Scientist: The target is 4a-hydroxytetrahydrobiopterin dehydratase from Pseudomonadota: MADMPAGWEARGKPPTLFRRFAFGGYGETRAFLDALAALSEETGIHPQNINFGTTYANVTLEAADGVSLNEADTEFARRIDALAEGR

The starting nanobody, numbered sequentially rather than by an antibody scheme, is: EVQLVESGGGLVQPGGSLTLSCAASGFTFSSYAMAWYRQAPGKKRELVAGITRSGGTRYADSVKGRFTISRDNAKNSVYLQMNSLRAEDTAVYYCAAFALDYSKGRWGRYWGQGTLVTVSS

Backbone model:
């Protein structure tokens, strides 16, 4: 099992990673979502689900192999964390 | 309503070729990254090929050099040219589209119904 990135929860069978991101307003939320979409396009890794409002984004990542979370899954989660910190 | 309709599947001998097509409607096609996935019986669905909004392509290692993904934004279509087919390529092939839908506050991740490709003698 790869190291669990801070702030993410493992959920379900097969396992997924979940994190809620909170922002001060729509501008920050939108900037994060735009960056996440660009990251997904750049890497070819697409979150299983994203739900969002004016001040939050709930991100769900599925295990890439459909069985267990591995280092690629947790590395992608860390890249998403970096997008939130830089926004 | 978002719709993705695959076509072009069928029975083909090893070494043969097929072209899969996916017609899209119900969204602004040029704003979505597109992909082909496949699922063989008893296996998990796997990425075969992806194409970005700007035309950048990615392929699974098992199909590199044999398969080519392309898109035609004027026709709202994505294609998969499959050459040098092998028995291991037998699967249901699914078209997929990905983008954020800001008006609905959610990730747009859409699948077609699939088209069966059987590679057998």
């Amino acid at each position: 099992m790869a190291d669990m990135p801070a702030g993410w929860e493992a959920r379900g069978k097969p396992p997924t990673l979940f994190r809620r991101f909170a922002f001060g307003g729509y501008g920050e939320t939108r900037a994060f979502l735009d960056a996440l979409a660009a990251l997904s396009e750049e890497t070819g890794i697409h979150p299983q689900n994203i739900n969002f409002g004016t001040t939050y984004a709930n991100v769900t990542l599925e295990a890439a192999d459909g069985v267990s979370l591995n280092e690629a899954d947790t590395e992608f989660a860390r890249r998403i964390d970096a997008l939130a910190e830089g926004r | 309503e978002v719709q993705l309709v695959e076509s072009g599947g069928g029975l083909v001998q090893p070494g043969g070729s097929l072209t899969l097509s996916c017609a899209a409607s119900g969204f602004t096609f040029s704003s979505y990254a597109m992909a082909w996935y496949r699922q063989a019986p008893g296996k998990k669905r796997e990425l075969v090929a992806g194409i970005t909004r700007s035309g950048g392509t990615r392929y699974a290692d098992s199909v590199k050099g044999r398969f080519t993904i392309s898109r035609d934004n004027a026709k709202n279509s994505v294609y998969l040219q499959m050459n040098s087919l092998r028995a291991e390529d037998t699967a249901v092939y699914y078209c997929a589209a990905f983008a954020l839908d800001y008006s609905k506050g959610r990730w747009g991740r859409y699948w077609g119904q699939g088209t069966l490709v059987t590679v057998s003698s």

Colleague: The structures and binding effects are all model predictions, and experiments might show otherwise.

Scientist: What do L100->F and W107->S do in the binder's CDR3? L100 rests against target L33, A37, I50 and F52. W107 covers target H46, P47 and I50, hydrogen bonding to the backbone of the latter two.

Colleague: The design ranks far below the start, with no reliable binding pose. Phenylalanine may crowd its site, and serine gives up a large nonpolar surface, but their effects can't be separated.

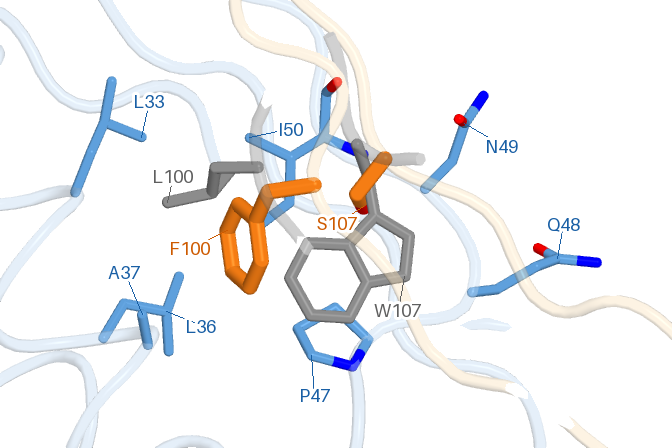
L100->F and W107->S near target L33, A37, P47 and I50, with old side chains gray, new ones orange and target residues blue. Dashes in these pictures mark polar contacts in a single prediction; the text counts only contacts that most of the models share.

Scientist: What about R106->P? This CDR3 arginine only grazes target I50, N51 and F52.

Colleague: It is predicted to weaken binding greatly, and the pose is uncertain. Its neighbors G105 and L107's starting counterpart, W107, pair with the backbone of a target strand, and proline may distort that stretch of the loop.

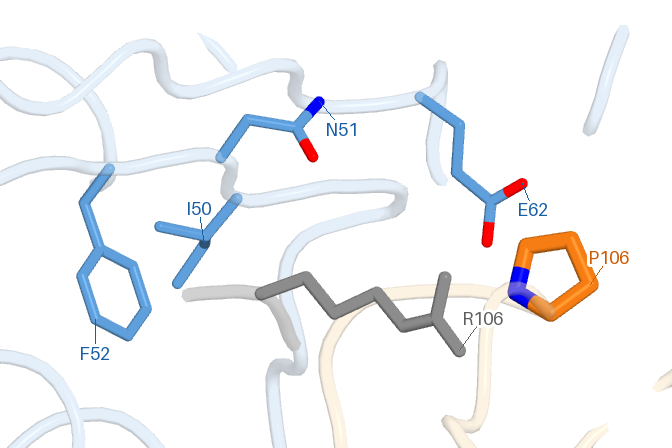
R106->P laid onto the earlier design's pose, beside target I50, N51 and F52.

Scientist: And R106->H, at that same lightly touching position?

Colleague: It ranks lower than the start, though less severely than proline. No dependable pose emerges, and arginine's sparse contacts don't explain the loss.

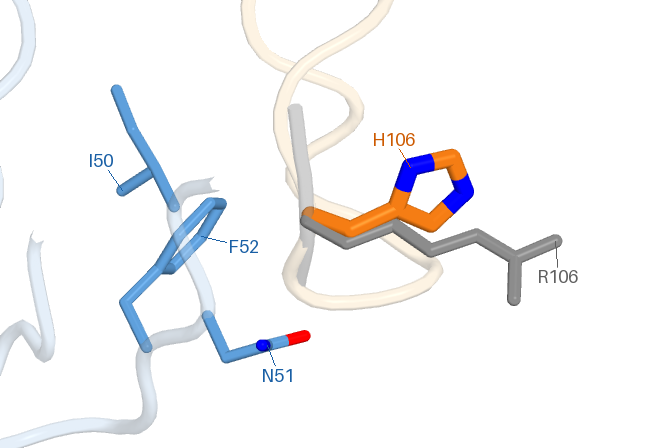
R106->H beside target I50, N51 and F52.

Scientist: How does L100->P fare, where leucine lies among target L33, A37, I50 and F52?

Colleague: It scores far below the start and can't be placed with confidence. Proline probably covers less of this hydrophobic patch while also constraining the loop's backbone.

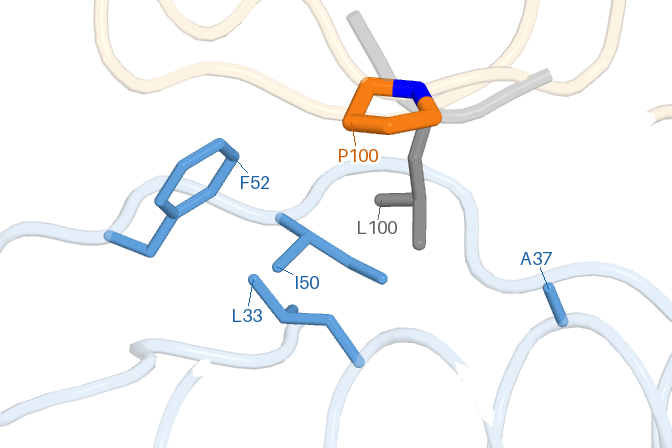
L100->P among target L33, A37, I50 and F52.

Scientist: In CDR1, neither S31 nor A33 touches the target consistently. What happens with S31->A and A33->E?

Colleague: The ranking is about level, so the start remains the running best. A31 still has no stable contact. E33 meets target E41 and H46 and hydrogen bonds to H46, while binder Y102 loses its hydrogen bond to target R30. That loss and the repulsion from E41 may offset the new bond.

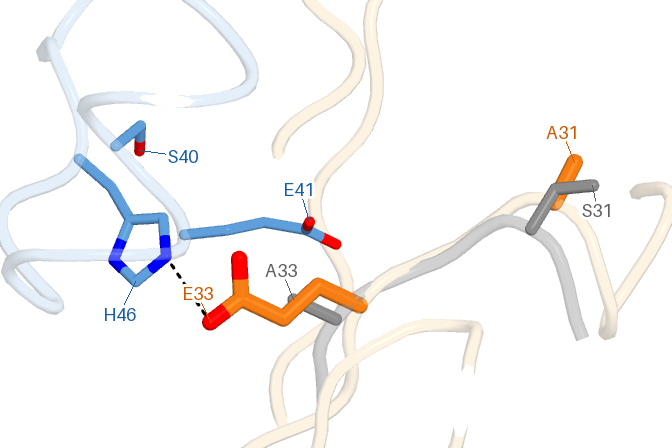
S31->A and A33->E with target S40, E41 and H46.

Scientist: What about R53->H with L100->Y? In CDR2, R53 holds target E41 through a salt bridge and a backbone hydrogen bond, and L100 sits on the hydrophobic patch.

Colleague: Together they rank far worse, leaving the pose unresolved. Histidine is shorter and mostly neutral, so it probably loses the salt bridge, and tyrosine may be too bulky for the patch. Either could be responsible.

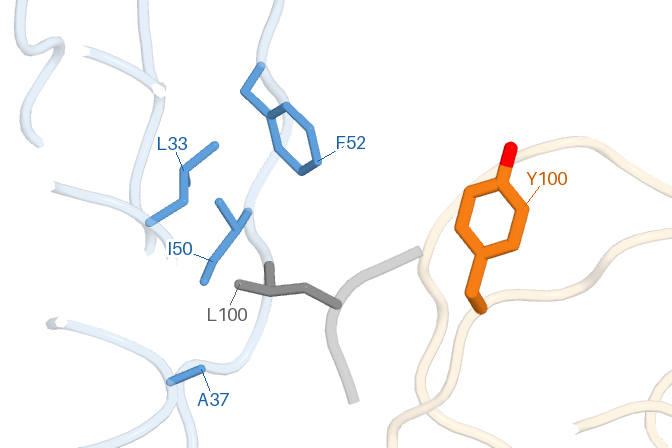
L100->Y laid onto the earlier design's pose, among target L33, A37, I50 and F52.

Scientist: And W107->H alone, replacing the ring that lies over target H46, P47 and I50?

Colleague: That is predicted to weaken binding sharply. With no trustworthy pose, I can only infer that a polar ring is a poor partner for the nonpolar side chains of P47 and I50.

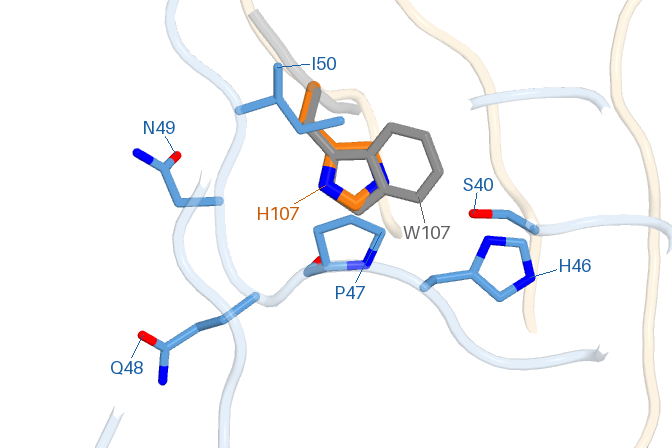
W107->H near target H46, P47 and I50.

Scientist: CDR3's R109 forms a salt bridge with target E62. What does R109->Y do?

Colleague: The design ranks far lower, and its placement is unclear. A rigid, neutral ring may be a poor substitute for a flexible, positive side chain near that glutamate.

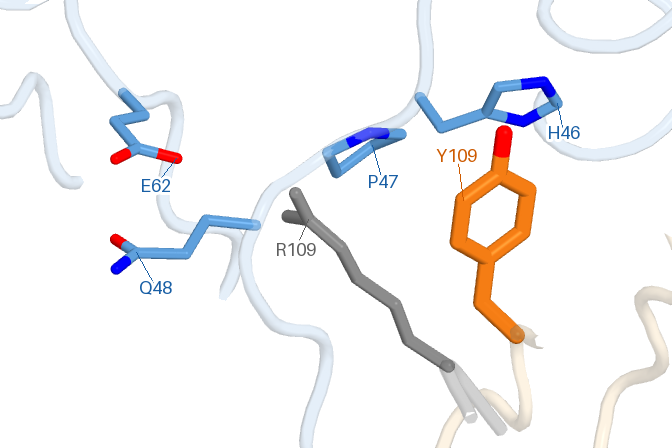
R109->Y near target P47, Q48 and E62.

Scientist: How about R58->H with F98->I? In CDR2, R58 hydrogen bonds to the backbone of target E41 and E42 and lies against T43 and G44. In CDR3, F98 touches target H46.

Colleague: The pair scores below the start, without a convincing pose. Histidine may not reach the carbonyls at the end of the target helix, or isoleucine may fit H46 less well than a flat ring does.

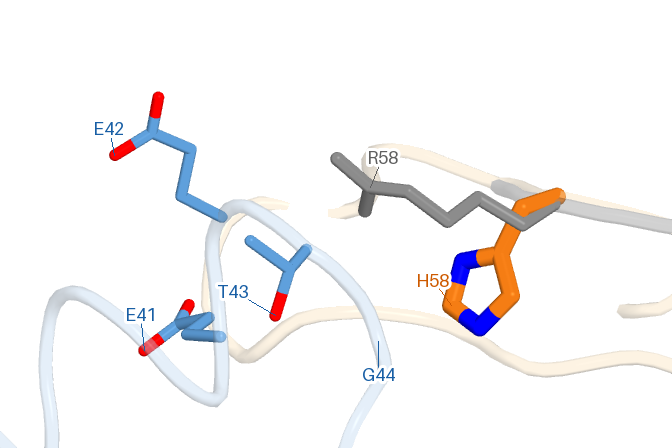
R58->H laid onto the earlier design's pose, beside target E41, E42, T43 and G44.

Scientist: What comes of T52->S, L100->I and R109->G together? The old residues contact target E41, the hydrophobic patch and target E62, respectively.

Colleague: They rank far worse, and the pose is again uncertain. Losing the arginine is a plausible cause, given R109->Y, but this design isolates none of the three.

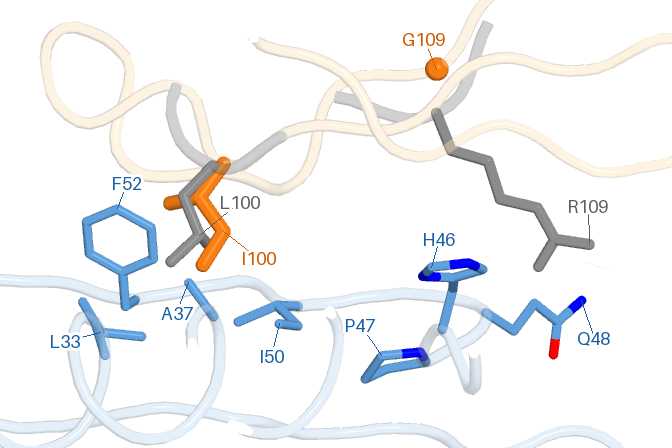
L100->I and R109->G with target L33, P47, Q48, I50 and F52.

Scientist: And R58->S with R109->F, replacing the arginines at the target's helix end and E62?

Colleague: Binding is predicted to weaken greatly, with no settled pose. Removing two positive charges probably suits this acidic surface poorly, and neither new side chain can donate hydrogen bonds at arginine's reach.

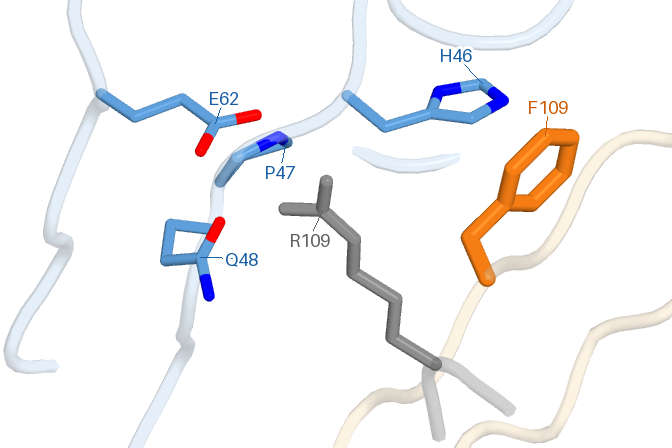
R109->F near target P47, Q48 and E62.

Scientist: What about W107->L? The tryptophan covers target H46, P47 and I50 and bonds to the backbone of P47 and I50.

Colleague: It ranks higher and becomes the running best. Leucine keeps the packing and backbone pairing with I50 but gives up the other contacts. Binder R109 gains a hydrogen bond to the backbone of target Q48, framework K44 meets target G66, and binder L100 leaves target A37. Since histidine does poorly here, the benefit seems to come from being both compact and nonpolar, perhaps letting the loop settle differently.

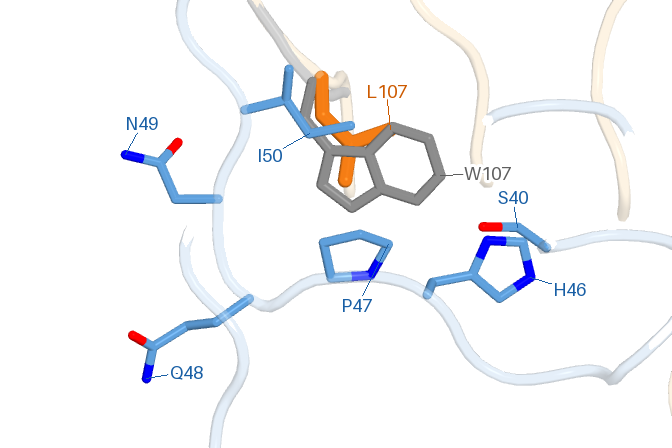
W107->L near target H46, P47, Q48 and I50.

Scientist: With L107 carried forward, what do R58->Q and Y102->E do? R58 now bonds to the backbone of target E42 and T43. In CDR3, Y102 lies against target R30, L33 and F52 and hydrogen bonds to D34.

Colleague: The design scores far below the running best and has no reliable pose. Glutamate removes the aromatic surface and would put a negative charge near target D34, although losing R58 may also contribute.

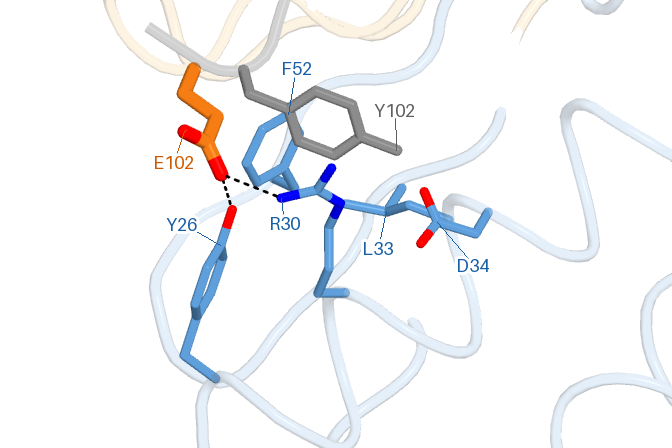
Y102->E among target R30, L33, D34 and F52.

Scientist: And G105->R with L107->W? G105 pairs backbone to backbone with target F52, and L107 does so with target I50 while resting against it.

Colleague: That ranks worse. R105 keeps the backbone bond and adds packing against F52. Tryptophan recovers its old contacts and binder L100 regains target A37, but binder R109 loses its bond to target Q48. Undoing the favorable leucine is the likely cost, despite the added contacts.

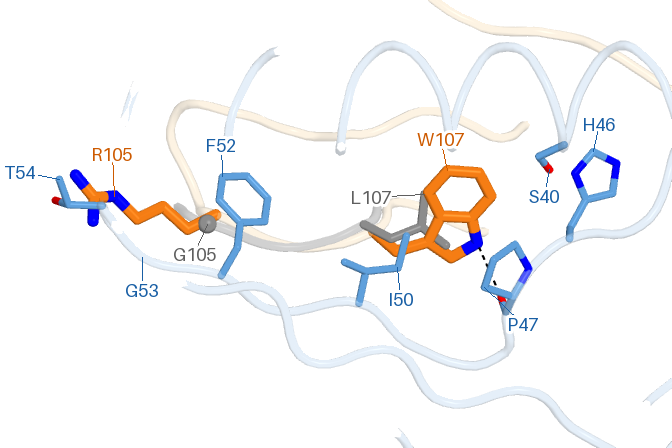
G105->R and L107->W with target H46, P47, I50 and F52.

Scientist: What about T52->A with L100->I? T52 touches target E41, and L100 now touches target L33 and I50.

Colleague: The pair is predicted to strengthen binding, and both join the running best. A52 still touches E41, so the threonine hydroxyl seems dispensable, while I100 shifts its contact to target F52. Isoleucine's branching may suit the patch, though either replacement could drive the gain. This also casts more suspicion on R109->G in the earlier design containing I100.

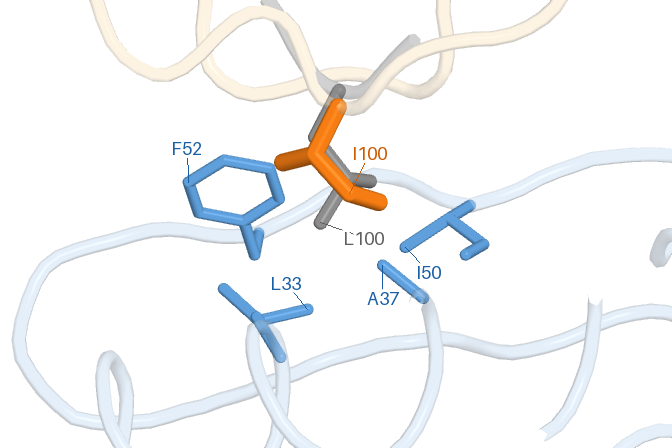
L100->I among target L33, A37, I50 and F52.

Scientist: How do A33->E and G105->R fare on that background? Binder A33 now touches target E41, and G105 has its backbone bond to target F52.

Colleague: They score above the running best, and both are kept. E33 hydrogen bonds to target H46 despite sitting near the like charge of E41, against which binder R53 no longer packs. R105 keeps the backbone bond and lies along target F52 and G53. These additions may explain the gain, but neither is isolated, and both appear in earlier designs that bring no improvement.

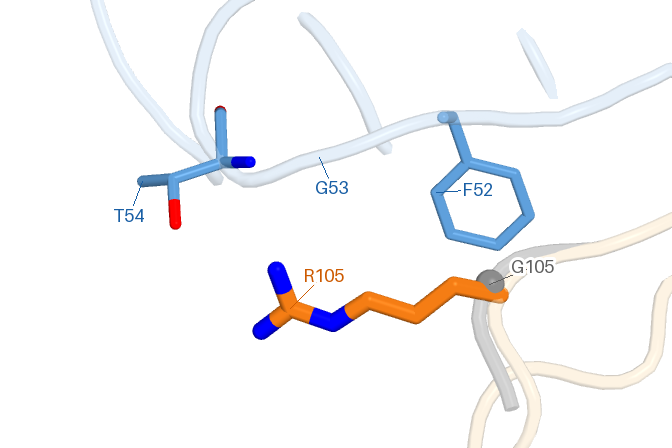
G105->R beside target F52, G53 and T54.

Scientist: What happens with R105->M and L107->W? R105 lies on target F52 and G53, L107 on target P47 and I50, and both pair with the strand's backbone.

Colleague: The design ranks lower, so neither is kept. M105 touches target F52, G53 and T54 but loses the backbone bond, and W107 touches target P47, N49 and I50. Binder E33 gains packing against target H46, while binder R109 loses a hydrogen bond to the backbone of target P47. Tryptophan's bulk may be pushing the loop out of alignment.

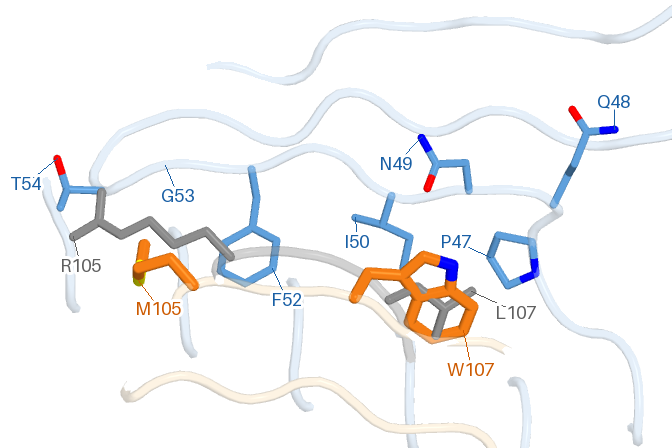
R105->M and L107->W with target P47, N49, I50, F52, G53 and T54.

Scientist: And Y102->W, R105->M and R109->K? Y102 contacts target R30, L33 and F52 and hydrogen bonds to D34. R105 lies on target F52 and G53, and R109 bonds to target P47's backbone and forms the salt bridge with E62.

Colleague: This ranks better and becomes the running best. W102 loses the hydrogen bonds but spreads over R30, L33, D34 and F52. With L107 in place, M105 keeps arginine's packing and backbone bond. K109 retains the P47 bond without the salt bridge, so that bridge appears dispensable here. The broader ring may supply the gain, but the three can't be separated.

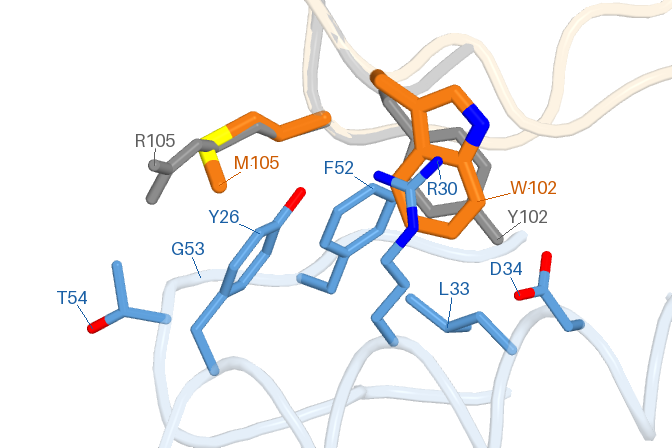
Y102->W and R105->M with target R30, L33, D34, F52 and G53.

Scientist: Which design is best overall?

Colleague: That one, which ranks far above the start and has a confidently predicted interface. It carries A33->E, T52->A, L100->I, Y102->W, G105->M, W107->L and R109->K: EVQLVESGGGLVQPGGSLTLSCAASGFTFSSYEMAWYRQAPGKKRELVAGIARSGGTRYADSVKGRFTISRDNAKNSVYLQMNSLRAEDTAVYYCAAFAIDWSKMRLGKYWGQGTLVTVSS

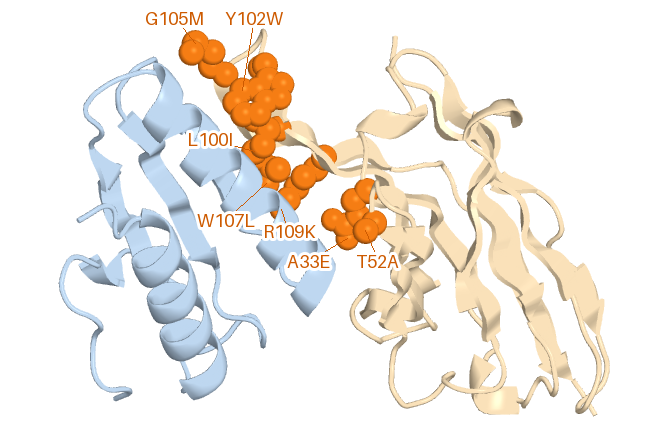
The whole final complex, with the target pale blue, the binder pale orange and side chains that differ from the start as orange spheres.

Scientist: So what does this target want from a binder?

Colleague: The predictions favor a CDR3 that pairs its backbone with target I50 and F52 and covers the neighboring hydrophobic surface. On the binder, that suggests a branched aliphatic residue at 100, a large aromatic at 102, a long side chain such as methionine at 105, and leucine at 107.

Around that core, they favor keeping binder R53 against target E41, R58 at the target's helix end, and a flexible, positive residue at 109 near target P47. Binder F98 and E33 meet target H46, and alanine suffices at 52. Many of these preferences rest on combined replacements, so they are less certain than the one for leucine at 107.

Single replacements argue against proline at binder positions 100 or 106, histidine at 106 or 107, and tyrosine at 109. Combined ones suggest also avoiding aromatics at 100, a negative charge at 102, and the loss of positive side chains facing the target's acidic residues.